User: The target is a secretion system C-terminal sorting domain-containing protein from Tenacibaculum: MVLSAFGVVIIENCACDATLSVGGGVLTKQKSPKLYQNIPNPFSSTSTIKYFLPHDINSAYMIFTNTVGKIISKINLEDRGEVELNINSDKLPVGVYHNTLIINNKKVDSKRMIIK

The starting nanobody, numbered sequentially along its chain, is: EVQLQASGGGLVQAGGSLRLSCAASRSLSDDVTMGWYRQAPGKQRELVASIIGIGFTRYPDSVKGRFAISRDNAENTVYLQMNSLKPEDTAVYYCNTRFSRYEQFWGQGTQVTVSS

The predicted pose of the binder on its target:
Amino acid sequence: MVLSAFGVVIIENCACDATLSVGGGVLTKQKSPKLYQNIPNPFSSTSTIKYFLPHDINSAYMIFTNTVGKIISKINLEDRGEVELNINSDKLPVGVYHNTLIINNKKVDSKRMIIK
Amino acid sequence: EVQLQASGGGLVQAGGSLRLSCAASRSLSDDVTMGWYRQAPGKQRELVASIIGIGFTRYPDSVKGRFAISRDNAENTVYLQMNSLKPEDTAVYYCNTRFSRYEQFWGQGTQVTVSS
């Protein structure tokens, strides 16, 4: 539901209420960023990572690390809204990894990713 | 600045396959997004596939499962394997690199025509 004029459309954690208002301007609050667990997990060839990024953020990165915290990959996330990324394990050893969502230079969430 | 050379387009019957290639004029780091877009007459240019990092890929539902993007860093080349082609896939295909929200480069288009 979209609200206007000093109202706030609040969409938080998939349970969203919306406030509709009338008048001068439109105030909207974007849904909170979300990082979903990759599916399948564990995986042996490919897996899908889903995430949501609101439009009103300055920067977003995903950092892929191994168990000792070494950054294996750091990728800029340029798209907004609901996004699906596919990952192929061809270049990665079997093991435990973490994919961490960082927005405006602050860690938002991290998911454990298991390559078998 | 990066120059992109796309090739591999042509005429193919429905159900057939094509492989597009896009060679970059210099090596590109893993944090640069490479992608393929397409534009049919009278339509908006749309994302077909993108790849970033160690092989994170993204596809719209219209091509998911039929198209595969891959990247060869030694050859500075990105590929689009297109299988099970449909007449609806007829378009000019453009490759793209994106360094940031404000810096990206496009190749010349290559025509793909799928006959029924």

Where does it sit?

Model: The structures and binding effects here are all computed, with no experiment behind them. CDR2 lies against a largely hydrophobic patch on the target's strands. Its I52 touches target I75, its I54 meets F64, I72, S73 and L92, and its F56 rests on I49, I75, L85 and I87. Binder T57 makes backbone hydrogen bonds with target N86, while binder R58 and framework K64 form salt bridges with target D79 and E84, respectively.

User: What does D31E/T57S do?

Model: D31, in CDR1, grazes target K74, and T57 bonds to target N86. The pair is predicted to be harmless but no improvement, so the starting design remains the reference. The variant's placement is uncertain, though both mutations are conservative and serine keeps threonine's hydroxyl.

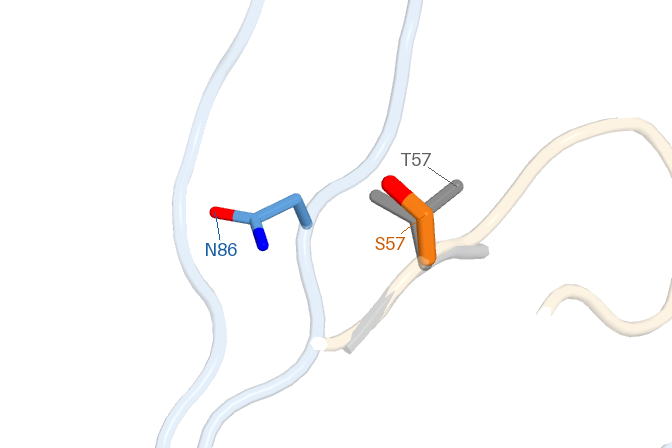
T57S overlaid on the reference pose near target N86, with the old side chain gray, the new one orange and the target blue. Only one of the repeated predictions is pictured each time, with dashes for its possible hydrogen bonds; the text follows the consensus of the predictions, so the two can differ.

User: How about V32A/I52P/S100N?

Model: V32, in CDR1, has no lasting target contact, I52 leans on target I75, and S100, in CDR3, brushes target E78. This variant ranks worse. With three mutations and no dependable pose, the cause stays open.

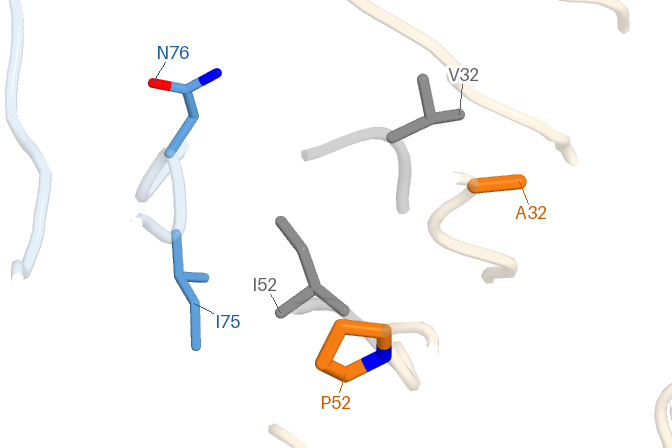
I52P and V32A, with target I75 and N76.

User: And T57I alone?

Model: T57 holds target N86 through its backbone. Isoleucine underperforms in silico. Its contacts are uncertain, but since serine seems tolerated, a small polar side chain may suit this strand edge better than a larger hydrophobic one.

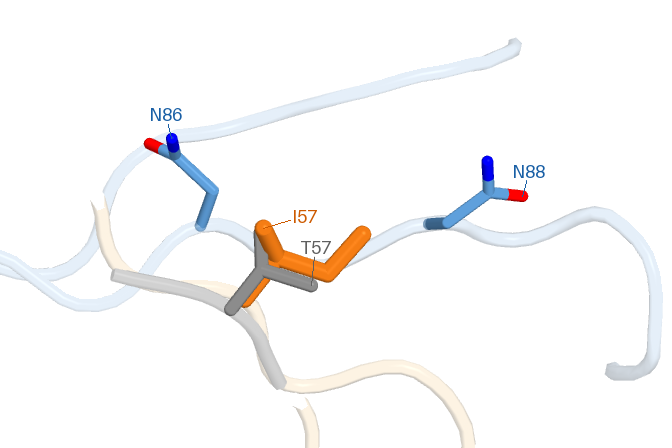
T57I beside target N86 and N88.

User: What happens with R101Y?

Model: R101, in CDR3, lightly touches target N58 and E78. The mutation is predicted to be harmful. No clear pose emerges, though losing a positive charge near the acidic E78 could matter.

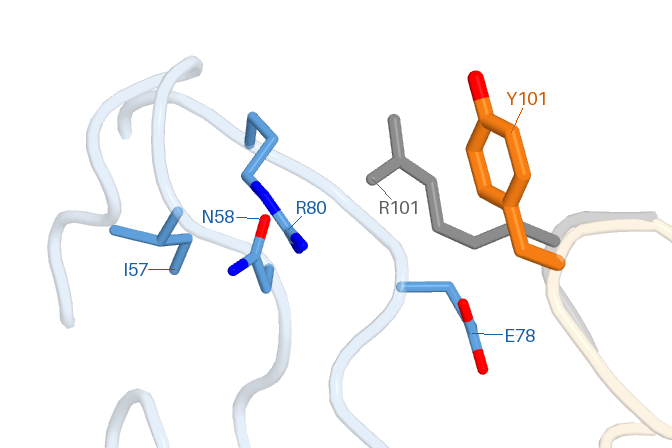
R101Y overlaid on the reference pose, with target I57, N58, E78 and R80.

User: What about G53N/F56H/R101E?

Model: G53, in CDR2, skims target S73 and I75, F56 covers the hydrophobic patch, and R101 lies near target E78. The combination scores below the reference and cannot be placed reliably. A more polar ring on the patch or an acid near E78 could be responsible, but no mutation is isolated.

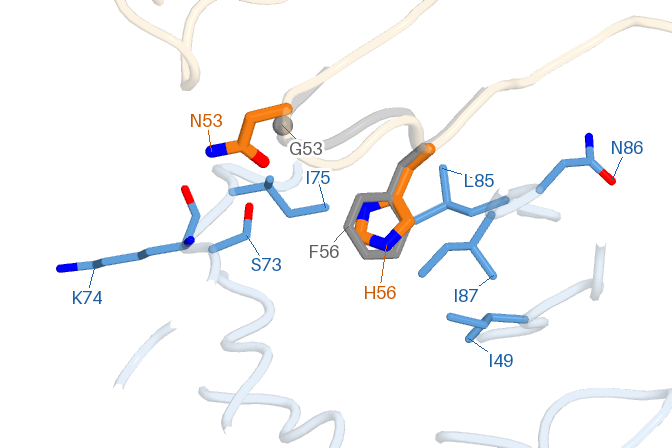
F56H and G53N overlaid on the reference pose, with target I49, S73, I75, L85 and I87.

User: How does T57W/S100N fare?

Model: T57 pairs with target N86, and S100 only just reaches target E78. The variant ranks worse, with its position unresolved. Unwelcome bulk at 57 would fit the isoleucine result, although S100N may contribute.

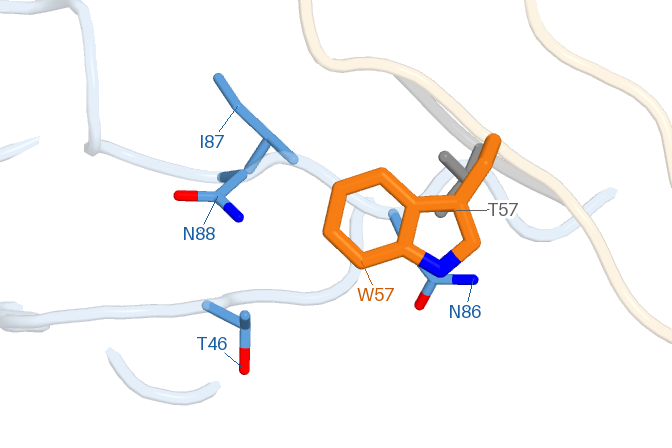
T57W near target T46, N86, I87 and N88.

User: And G55I/R58K?

Model: G55, in CDR2, makes only glancing contact with target N86, I87 and N88. R58 bridges to target D79 and lies against V83 and L85. The pair outperforms the starting design in silico and becomes the reference.

I55 now nestles against target F64, S73, I87 and L92 and forms a backbone-to-backbone hydrogen bond with N88. K58 keeps the D79 bridge and the L85 contact. Binder F56 gains target M62, while I54 loses target S73 and L92, and T57 drops one of its bonds to N86. Filling the space beside glycine and extending the backbone pairing plausibly help, though the two mutations share the credit.

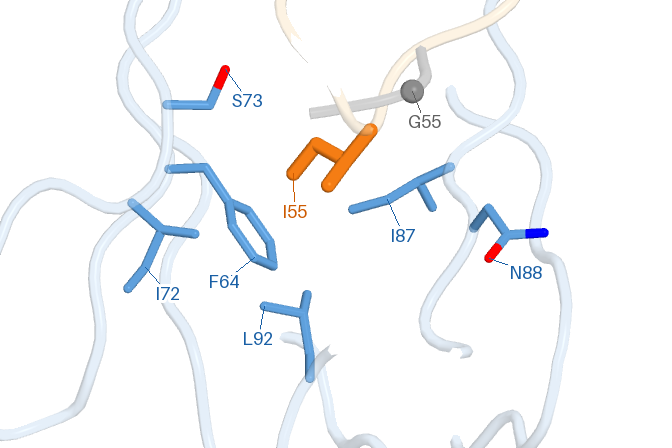
G55I among target F64, I72, S73, I87, N88 and L92.

User: From there, what does F56D/K58R do?

Model: F56 contacts target I49, M62, I75, L85 and I87, and K58 pairs with target D79. This variant scores far below the reference and has no trustworthy pose. Arginine already bridged to D79 in the starting design, so the likelier problem is burying aspartate's charge among hydrophobic side chains.

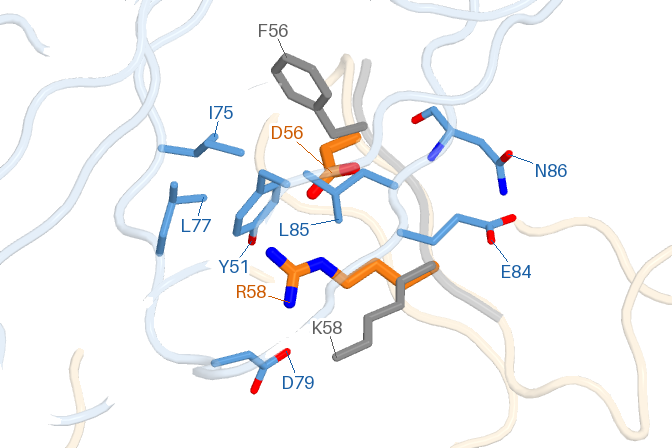
F56D and K58R overlaid on the reference pose, with target I75, D79 and L85.

User: What about G53L/R101Y?

Model: G53 grazes target I75. In this reference, R101 forms a salt bridge with target E78, while also lying near the like-charged target R80. The pair ranks far worse. Its contacts are unknown, but tyrosine cannot keep that bridge, and leucine may crowd the CDR2 turn.

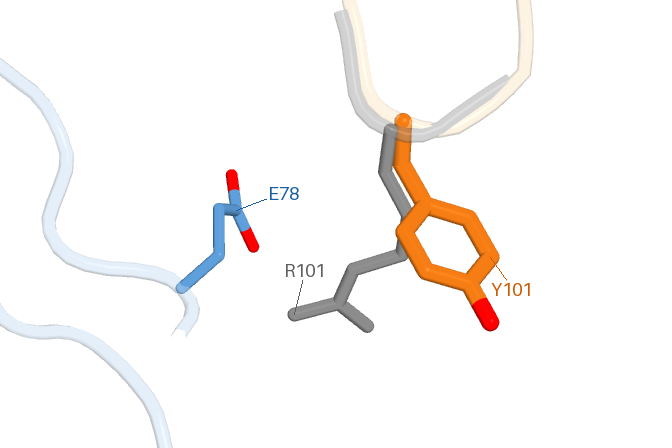
R101Y overlaid on the reference pose near target E78.

User: And F56M by itself?

Model: F56 sits at the center of the hydrophobic patch. Methionine is predicted to be very harmful, and the binder's placement becomes uncertain. Since methionine is also nonpolar, the patch seems to need the broad, rigid ring as well as hydrophobicity.

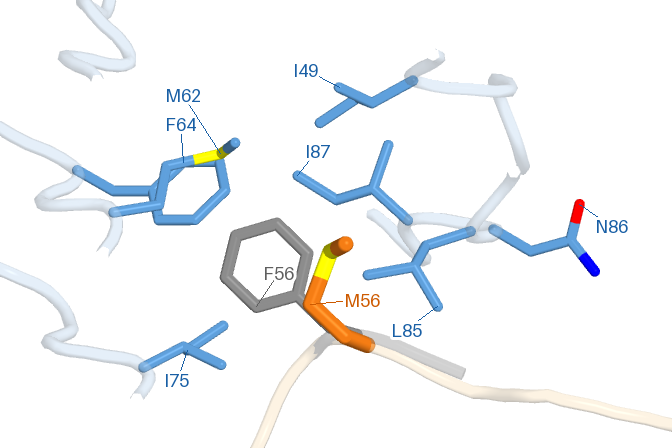
F56M among target I49, M62, F64, I75, L85 and I87.

User: How does D31K/T57I/K58N do?

Model: D31 brushes target K74, T57 pairs with the backbone of target N86, and K58 meets target D79 and L85. The variant underperforms by a wide margin in silico, without a settled pose. It repeats the unfavorable T57I, removes the charge facing D79 and puts a lysine near K74, so the blame cannot be divided.

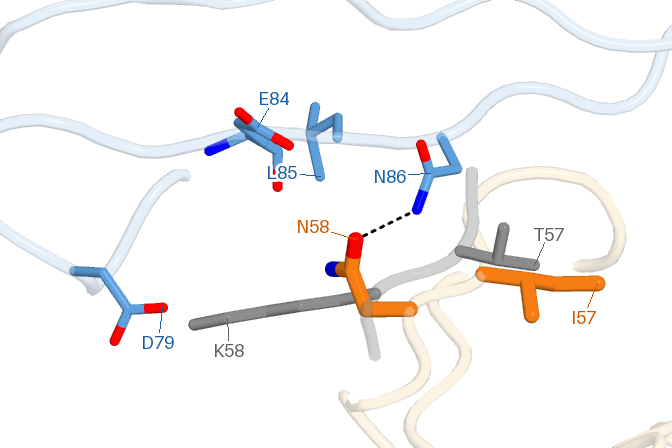
K58N and T57I, with target D79, E84, L85 and N86.

User: What happens with F56N/R101D?

Model: F56 fills the patch around target I75 and I87, and R101 bridges to target E78. The result scores far below the reference. The geometry is unclear, but a small polar residue would leave the patch poorly covered, and aspartate could repel E78.

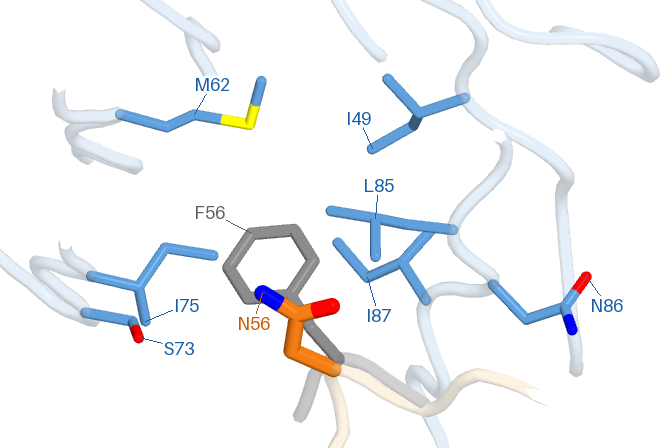
F56N overlaid on the reference pose, with target I49, M62, I75, L85 and I87.

User: And I52P on its own?

Model: I52 rests against target I75. Proline is predicted to be helpful, and this variant becomes the reference. P52 still touches I75, while binder I55 loses target L92 and R101 loses its bridge to target E78, so the contacts do not explain the gain. The same mutation was part of an unfavorable set earlier, suggesting that context matters.

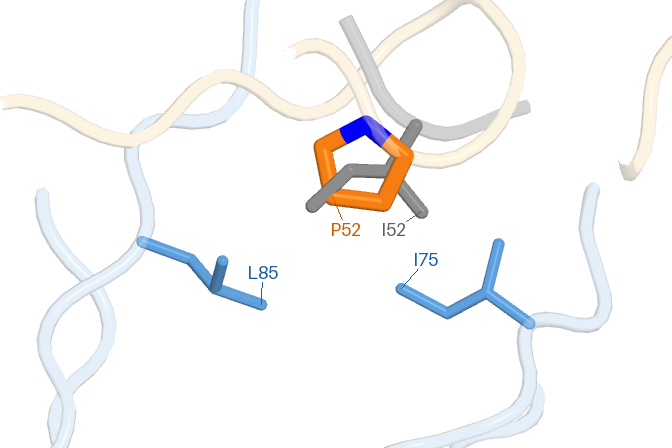
I52P beside target I75 and L85.

User: What about K58R/Y59W?

Model: K58 bridges to target D79 and touches L85, while Y59, in CDR2, skims target N86. The pair ranks far worse and yields no reliable pose. Tryptophan may crowd the strand edge, or lysine may suit this loop better than arginine, but neither mutation is tested alone.

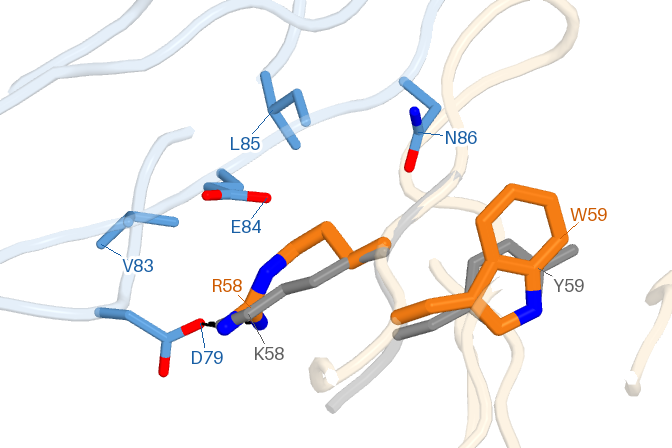
K58R and Y59W, with target D79, V83, E84, L85 and N86.

User: How does P52L/R101K fare?

Model: P52 lies on target I75, and R101 now only brushes target E78. This variant scores above the reference and replaces it. L52 keeps the I75 contact, and K101 stays at the fringe of E78. The nonpolar contact and the positive charge both survive, but nothing in the contacts accounts for the improvement.

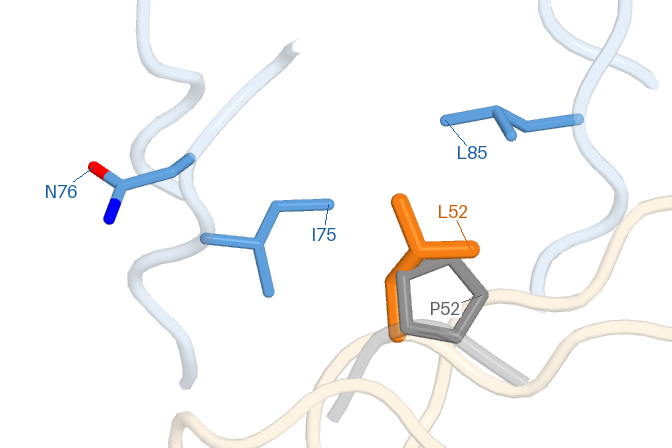
P52L near target I75, N76 and L85.

User: And V32A/I55R/S100N?

Model: V32 has no stable target contact, and S100 grazes target E78. I55 touches target F64, S73 and I87 and pairs with the backbone of N88. The combination outperforms the reference in silico and is carried forward.

R55 lies along target I87, N88 and L92, keeps the backbone pairing, and adds hydrogen bonds to the backbones of N88 and D90. Binder F56 loses target M62, while A32 and N100 remain peripheral. Arginine probably helps by laying its nonpolar stem on the patch and reaching the adjoining loop with its polar tip, though its effect is not isolated.

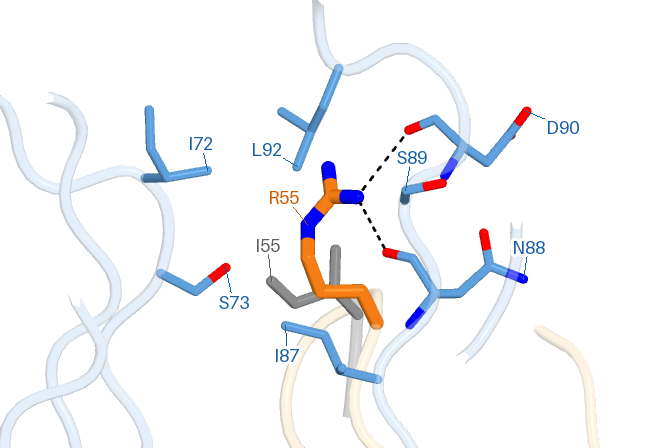
I55R with target I87, N88, S89, D90 and L92.

User: Which design is best overall?

Model: The one just described, which carries V32A/I52L/G55R/R58K/S100N/R101K. It ranks far better than the starting design, and its interface is predicted with confidence: EVQLQASGGGLVQAGGSLRLSCAASRSLSDDATMGWYRQAPGKQRELVASILGIRFTKYPDSVKGRFAISRDNAENTVYLQMNSLKPEDTAVYYCNTRFNKYEQFWGQGTQVTVSS

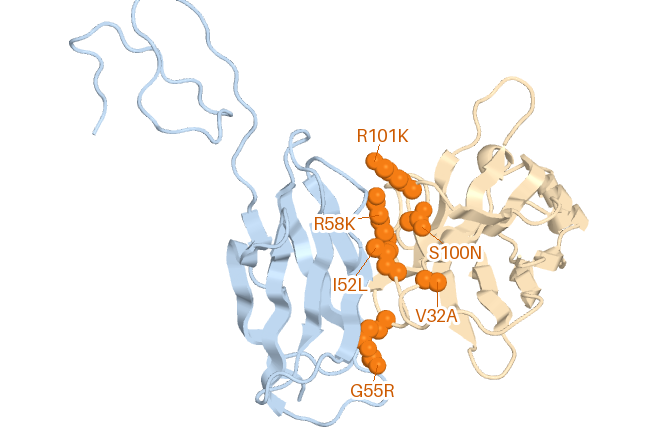
The final complex, with the target pale blue, the binder pale orange and the side chains that differ from the start as orange spheres.

User: So what does this target want from a binder?

Model: The predictions favor an interface carried by CDR2. At its center, binder F56 covers target I49, F64, I75 and I87, flanked by a nonpolar residue at 52, ultimately leucine, on target I75 and L85. Binder positions 55 and 57 pair with the backbones of target N88 and N86. Position 55 appears to suit a side chain with nonpolar reach, such as isoleucine or arginine, while 57 suits a small polar one. Binder K58 and K64 supply positive charges for target D79 and E84, and a basic residue at 101 is favored even without a lasting salt bridge.

The predictions argue against replacing F56, even with methionine, adding bulk at 57, or putting tyrosine or an acid at 101. Keeping G53 and the lysine at 58 also looks prudent, although that evidence comes only from combined mutations.